The site on this target, a DUF2384 domain-containing protein from an unclassified Sphingomonas, poses a problem of mixed chemistry. Its helices expose small alanines and bulky hydrophobic side chains close to arginines and a lysine, so a binder has to cover a greasy surface while accommodating charged neighbors. All structures and changes in binding described here come from prediction, not measurement.

Target sequence: MSNQALLRDFAPAALRAFWRIANRWKINEQQQMLVLGINDWAILQTWRSGDVEYLPNETTIRLSHVFGIFKAINTLLRKPGAADDWLWKSNEAPFLSGQSAMQKMLSGRLGDLEEVRRYLDSELGS

The starting design, a 65-residue minibinder, meets the site mainly with its first two helices: MISEAAVPLLLSLISAAGDGDPELAEIAETIADFVESNPSFSPPFVREVRRAVRRIRRARRRRRR

Co-folded model of the target and the binder:
């Protein structure tokens, strides 16, 4: 089996996990592009068809934050729907200042994803 | 060679699958099998993946019962 075949299993699997989470969070394809850090509809459609051999390094980092956020909110908020509600509701936490966590995650900035991830990880560890 | 960013991605994906979503759990087990069969991954990383998969399997069994 070639190195390309091994790499193909890797990137498509990570994206399948993302499509599953995106469906749970009810974010549309344009919003998915903002989270993934891509700005070309053709790239998104290619990836959604399963045709991806590797992820750009930045997208790889972004996805690690997405998965961490998903784990953290579902650990902190066990009631059905509570984790999803939390992401979309306006939030008093100082770093959000009335925005929702989802609004911040949809800014298109890697640093904003990291900040949400960091906040939630802090809540888990305390 | 495995990129530096791939390890955090795989660990976070497998960790997220421990929440009980059956589709995420299936994806995580597929990734774990790939990691265990590929000599390019370091033994400490493979052990961490195994530990995480055991947590996933325990969570799935408890939900079935």

Every change is made in the binder, and each design is compared with the current lead, initially the starting design.

## Design 1: positions 6 and 12

Asparagine in place of Ala6, together with valine in place of Ser12, is computed to be strongly unfavorable. In the current lead, Ala6 only grazes the target's Thr60, while Ser12 hydrogen-bonds to the backbone of the target's Ser64. Valine has no hydroxyl to make that bond, but the variant has no reliable placement on the target, and the two changes cannot be judged separately.

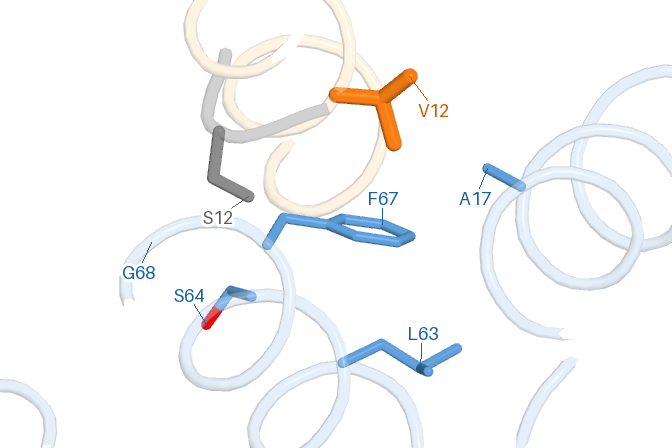
Valine in place of Ser12, overlaid on the earlier pose near the target's Ser64 and Phe67, with the old side chain gray, the new one orange and target residues blue. Here and below, any dashes link polar atoms that lie close in one sampled model; some don't hold up in repeat predictions, and the text doesn't count them.

## Design 2: position 24

Arginine in place of Leu24 is computed to be highly unfavorable. This second-helix leucine nestles among the target's Ala17, Arg20, Ile21 and Phe70. The variant finds no dependable pose, plausibly because arginine fits this largely nonpolar pocket poorly and brings a positive charge close to the target's Arg20.

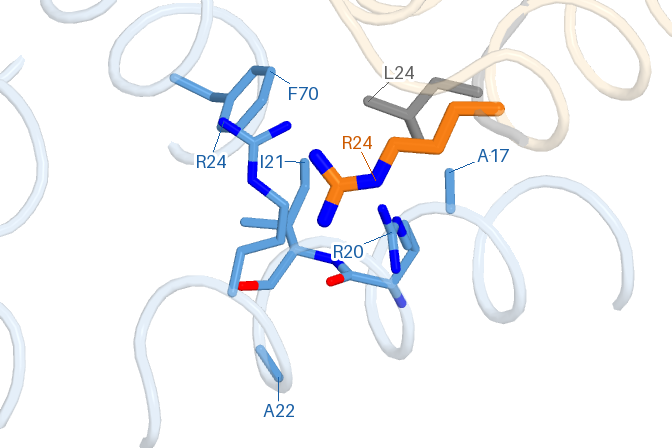
Arginine in place of Leu24, overlaid on the earlier pose beside the target's Ala17, Arg20, Ile21 and Phe70.

## Design 3: positions 15, 16 and 19

This design puts aspartate in place of Ser15, leucine in place of Ala16 and glutamine in place of Asp19, a set computed to be very unfavorable. The original residues lie at the target's Lys71 (only lightly), Phe67 and Asn74, respectively. Leucine may need more room than alanine's spot offers, though with several changes and no trustworthy pose, the cause stays open.

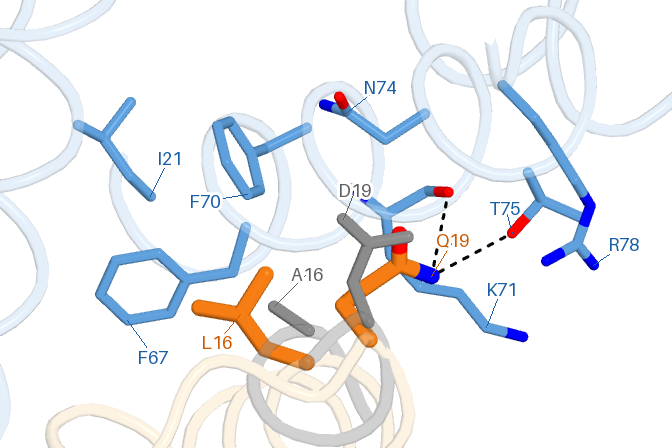
Leucine in place of Ala16 and glutamine in place of Asp19, near the target's Phe67, Phe70, Lys71 and Asn74.

## Design 4: positions 21, 27 and 38

With phenylalanine in place of Asp21, lysine in place of Ile27 and histidine in place of Asn38, the result is computed to be unfavorable. The binder settles into a different pose. Position 21 trades salt bridges with the target's Arg20 and Arg24 for contact with its Ala17 and Ile21. Position 27 leaves the target's Ala13, Arg16 and Ala17 to lie against Phe10 and pair with Asp9, and position 38 loses its faint contact. The new salt bridge apparently does not repay what is lost.

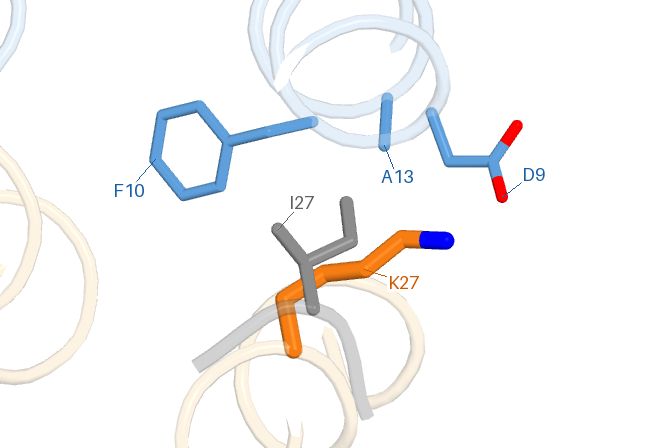
Lysine in place of Ile27 near the target's Asp9, Phe10 and Ala13, with the old binder overlaid on the new pose.

## Design 5: positions 9 and 15

Phenylalanine in place of Leu9 and proline in place of Ser15 are together computed to be strongly unfavorable. Leu9 sits among the target's Thr60, Leu63, Ser64 and Phe67, where a rigid ring may fit less well. Proline lacks a backbone amide hydrogen and could disrupt the first helix. Either might explain why no convincing pose emerges.

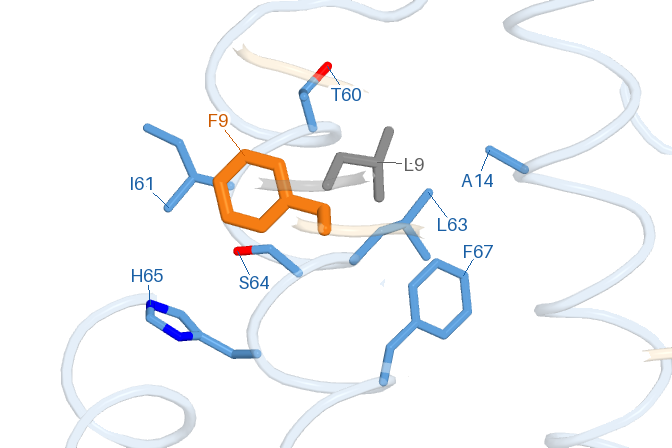
Phenylalanine in place of Leu9, overlaid on the earlier pose among the target's Thr60, Leu63, Ser64 and Phe67.

## Design 6: position 21

On its own, alanine in place of Asp21 is computed to be unfavorable. The loop residue gives up its salt bridges with the target's Arg20 and Arg24 and touches Phe70 instead. Nearby acids regroup, binder Glu23 switching its salt bridge from the target's Arg20 to Arg24 and binder Asp19 pairing with the target's Lys71, while binder Ser12 and Ala16 lose interactions. Together with design 4, this suggests that a carboxylate at position 21 helps hold the binder in register.

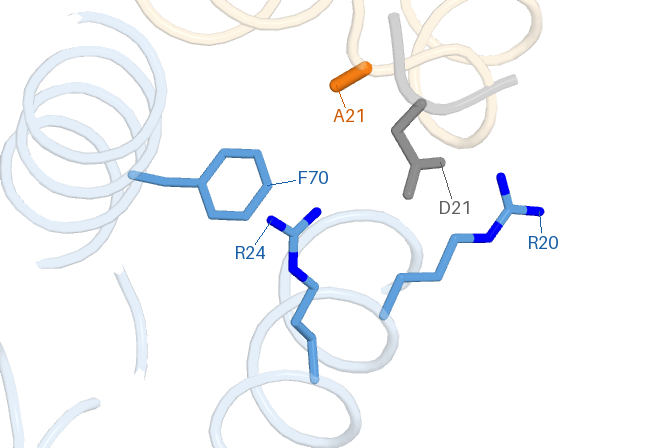
Alanine in place of Asp21, with the target's Arg20, Arg24 and Phe70.

## Design 7: position 40

Glutamate in place of Ser40 is computed to be neutral. The serine, in a loop, has no consistent contact with the target, and glutamate only brushes the target's Asn3. The starting design remains the current lead.

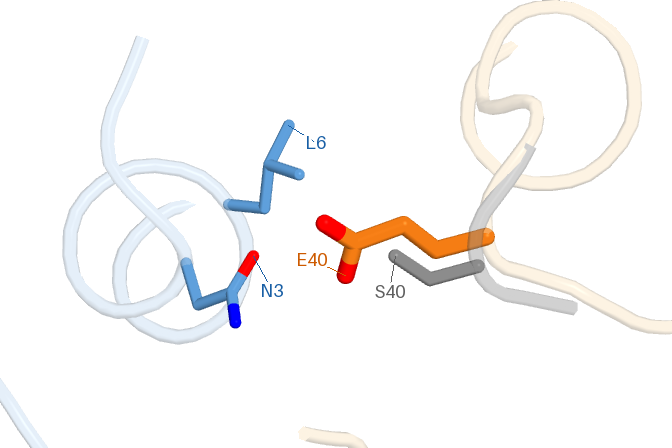
Glutamate in place of Ser40, near the target's Asn3 and Leu6.

## Design 8: position 34

Glutamine in place of Phe34 is computed to be favorable, and this design becomes the current lead. The second-helix phenylalanine rests against the target's Leu6 and Phe10. Glutamine keeps the Phe10 contact and adds a hydrogen bond to the backbone of the target's Asp9, while binder Val35 now also meets Phe10. A slimmer side chain with a polar tip seems to suit this edge of the hydrophobic patch.

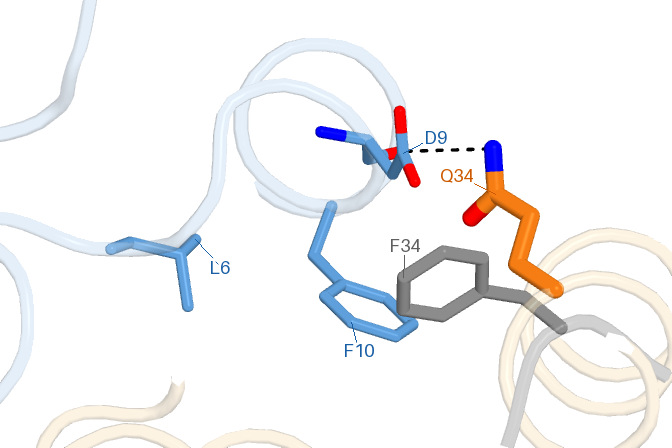
Glutamine in place of Phe34, beside the target's Leu6, Asp9 and Phe10.

## Design 9: position 40

Now tested alongside Gln34, glutamate in place of Ser40 is computed to make no real difference. Where serine has no lasting contact, glutamate skims the target's Met1 and Leu6, neither of which offers a charged side chain as a partner. The change is not kept.

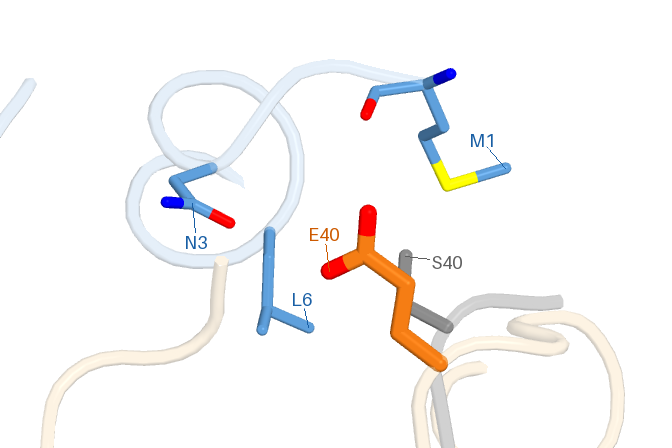
Glutamate in place of Ser40, near the target's Met1, Asn3 and Leu6.

## Design 10: positions 16 and 27

The pairing of aspartate in place of Ala16 with leucine in place of Ile27 is computed to be highly unfavorable. In the current lead, Ala16 faces the target's Phe67, and Ile27 covers the target's Ala13, Arg16 and Ala17. The variant cannot be placed with confidence. As in design 3, a larger residue at position 16 may be the trouble, here with a charge against an aromatic ring, but the leucine could also contribute.

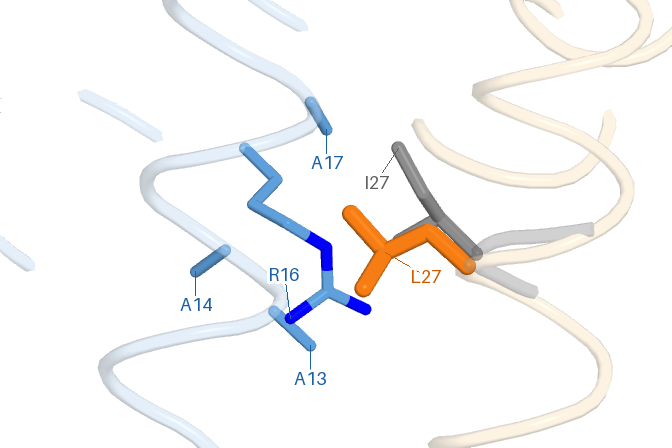
Leucine in place of Ile27, overlaid on the earlier pose by the target's Ala13, Arg16 and Ala17.

## Design 11: positions 2 and 6

Proline in place of Ile2, with leucine in place of Ala6, is computed to be strongly favorable, and both changes enter the current lead. Position 6 goes from grazing the target's Thr60 to lying against its Leu6, Leu7 and Phe10. Position 2 leaves the target's Leu7 and only lightly meets its Leu6. The added hydrophobic burial at position 6 is a likely source of the gain, though proline may also help by stiffening the start of the chain.

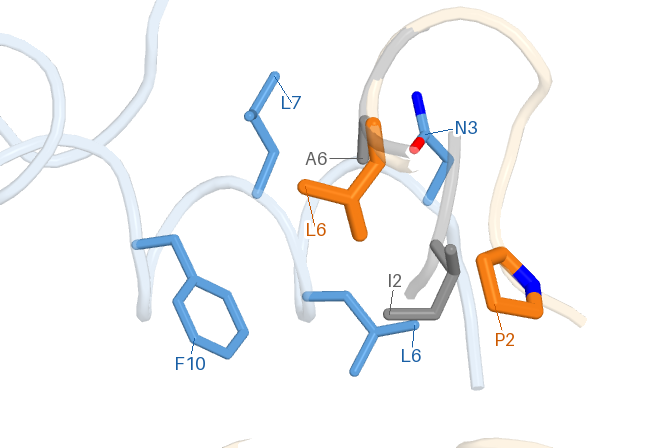
Leucine in place of Ala6 and proline in place of Ile2, with the target's Asn3, Leu6, Leu7 and Phe10.

## Design 12: positions 9, 10 and 19

Phenylalanine in place of both Leu9 and Leu10, plus isoleucine in place of Asp19, is computed to be very unfavorable. Both rings keep the leucines' partners, and isoleucine makes fuller contact with the target's Phe70, Lys71 and Asn74. Binder Ser12 gains a hydrogen bond, but binder Ala5 leaves the target's Thr60, and binder Leu13 leaves the target's Ala14 and Ala17. The bulkier residues may prop the first helix away from the surface.

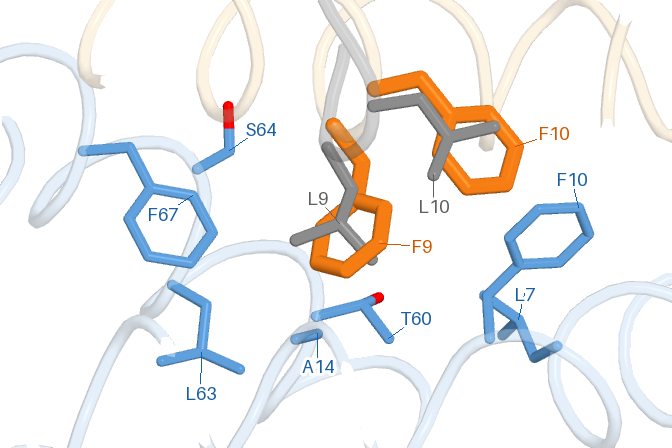
Phenylalanine in place of Leu9 and Leu10, with the target's Phe10, Ala14, Thr60, Leu63 and Phe67.

## Design 13: position 10

Tyrosine in place of Leu10, with nothing else altered, is computed to be strongly unfavorable. It still meets the target's Phe10, and binder Ala16 picks up the target's Phe70. However, binder Ser3 loses its hydrogen bond to the target's Asn3, binder Leu6 parts from the target's Leu6, and binder Leu13 parts from the target's Ala14. As in design 12, an aromatic ring here appears to unseat its neighbors.

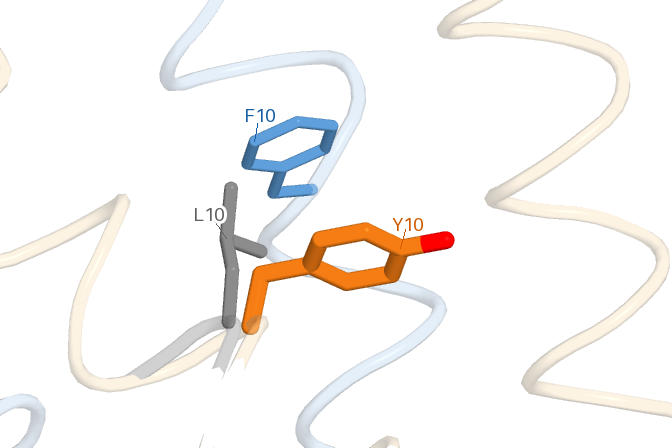
Tyrosine in place of Leu10, against the target's Phe10.

## Design 14: positions 3 and 12

Tyrosine in place of Ser3 and threonine in place of Ser12 are jointly computed to be neutral, and neither is kept. Tyrosine exchanges the hydrogen bond to the target's Asn3 for added contact with its Leu6, while position 12 shifts from the target's Ser64 to Phe67. These trades may simply cancel.

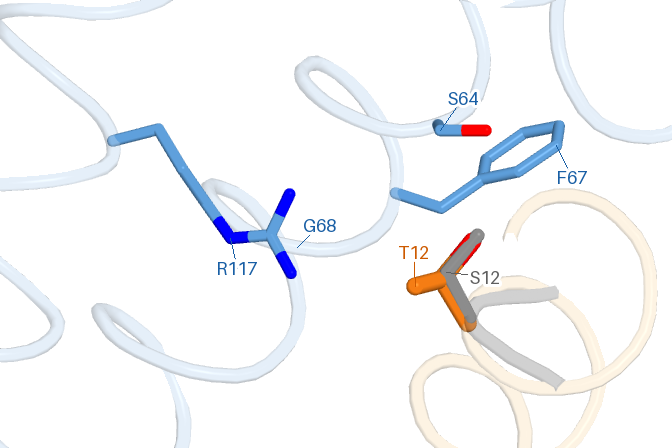
Threonine in place of Ser12, near the target's Ser64, Phe67 and Arg117.

## Design 15: position 23

Glutamine in place of Glu23 is computed to leave binding essentially unchanged, so the current lead stands. The side chain still lies along the target's Arg20 but no longer forms a salt bridge. That pairing seems dispensable, perhaps because binder Asp21 already serves the same arginine.

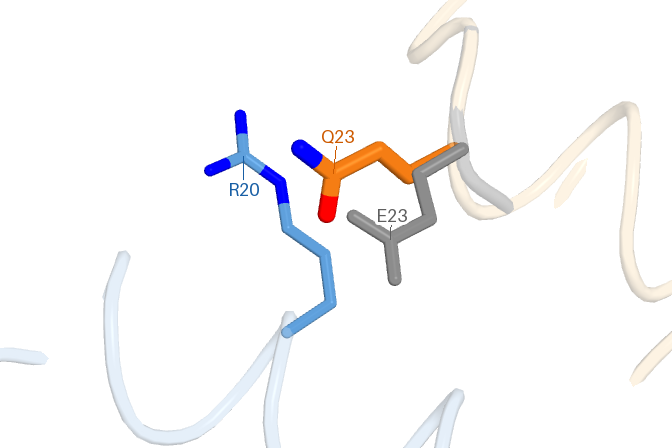
Glutamine in place of Glu23, beside the target's Arg20.

## Design 16: position 24

Isoleucine in place of Leu24 is computed to be highly unfavorable. It retains the target's Arg20, Ile21 and Phe70 but loses Ala17, and a regained hydrogen bond from binder Ser12 to the backbone of the target's Ser64 does not compensate. Isoleucine is just as greasy as leucine but branches closer to the backbone. With the arginine result, this implies that the pocket selects for shape as well as hydrophobicity.

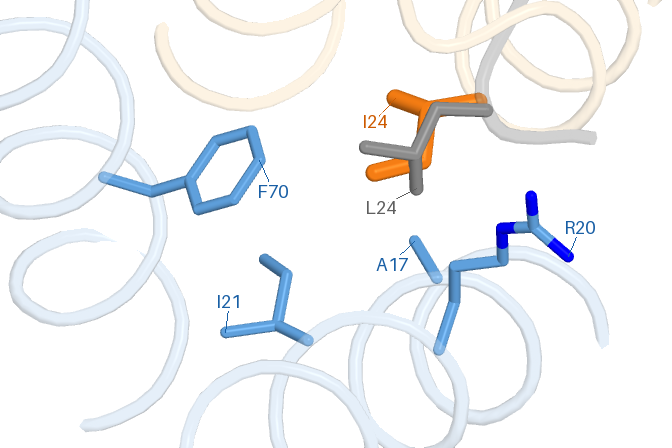
Isoleucine in place of Leu24, among the target's Ala17, Arg20, Ile21 and Phe70.

## Design 17: positions 8, 12 and 18

Glutamine in place of Pro8, aspartate in place of Ser12 and glutamate in place of Gly18 are computed to be favorable as a group, and all pass into the current lead. Asp12 hydrogen-bonds to the target's Ser64, which serine only rested against, and forms a salt bridge with the target's Arg117. Glu18 pairs with the target's Lys71, where glycine made no contact, and Gln8 stays peripheral. The new charge pairs plausibly outweigh small losses at binder Ala5 and Leu9. Replacing proline and glycine may also steady the helix, so no single change can take the credit.

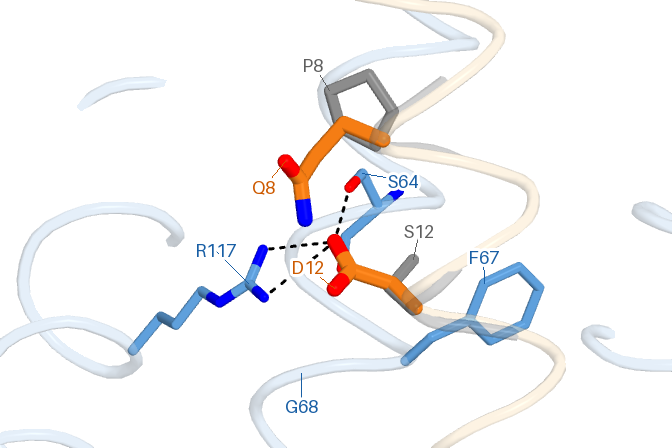
Aspartate in place of Ser12 and glutamine in place of Pro8, with the target's Ser64, Phe67 and Arg117.

## Design 18: positions 6 and 23

Tryptophan in place of Leu6, combined with glutamine in place of Glu23, is computed to be unfavorable, and neither is kept. Tryptophan spreads over the target's Leu7, Phe10, Ala11, Leu55 and Thr60, but leaves its Leu6, and binder Ser3 loses its hydrogen bonds to the target's Asn3. Position 23 again gives up its salt bridge to the target's Arg20. Since that change alone was neutral in an earlier lead, tryptophan is the likelier cause, perhaps by displacing the binder's N-terminus.

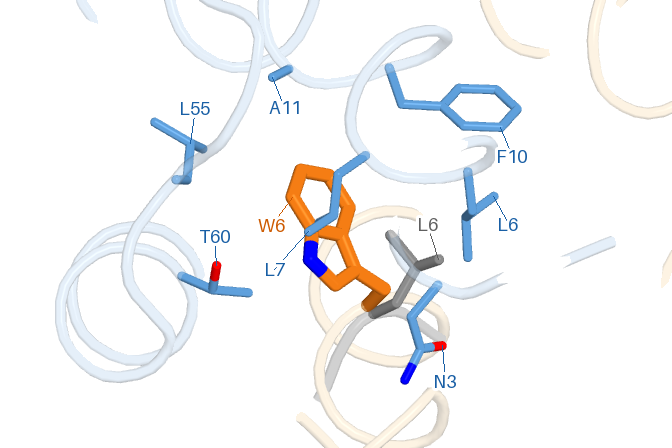
Tryptophan in place of Leu6, with the target's Leu6, Leu7, Phe10, Ala11, Leu55 and Thr60.

## The resulting binder

Design 17 is the best overall, with a confidently modelled interface and predicted binding far better than the start. It carries Pro2, Leu6, Gln8, Asp12, Glu18 and Gln34.

Final sequence: MPSEALVQLLLDLISAAEDGDPELAEIAETIADQVESNPSFSPPFVREVRRAVRRIRRARRRRRR

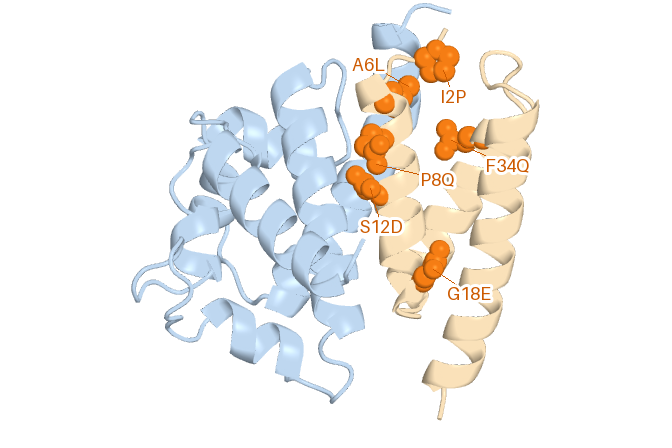
The final complex, with the target pale blue, the binder pale orange and the side chains that differ from the start as orange spheres.

## What this target wants

The predictions favor a closely fitted aliphatic core. Binder Leu6 and Leu10 cover the target's Leu6, Leu7 and Phe10, while binder Leu9, Leu13 and Ala16 gather around the target's Phe67. On the second helix, Leu24 fills the pocket by the target's Ile21 and Phe70, and Ile27 and Ile31 cover the target's Ala13. Positions 13 and 31 are never varied, so their value is inferred from contacts alone.

Around that core, the predictions favor polar groups with specific partners: binder Asp21 at the target's Arg20 and Arg24, binder Gln34 at the backbone of the target's Asp9 and, on evidence from a combined change, binder Asp12 and Glu18 at the target's Arg117 and Lys71. Adding a charge at binder position 40 or removing one at 23 matters little.

The clearest predicted penalties come from arginine or isoleucine at binder position 24, tyrosine at 10 and loss of the acid at 21. Aromatic rings at 6 or 9, larger residues at 16 and proline at 15 also deserve caution, although each appears only alongside other changes. Extra bulk is expected to help only where it leaves the neighboring contacts seated.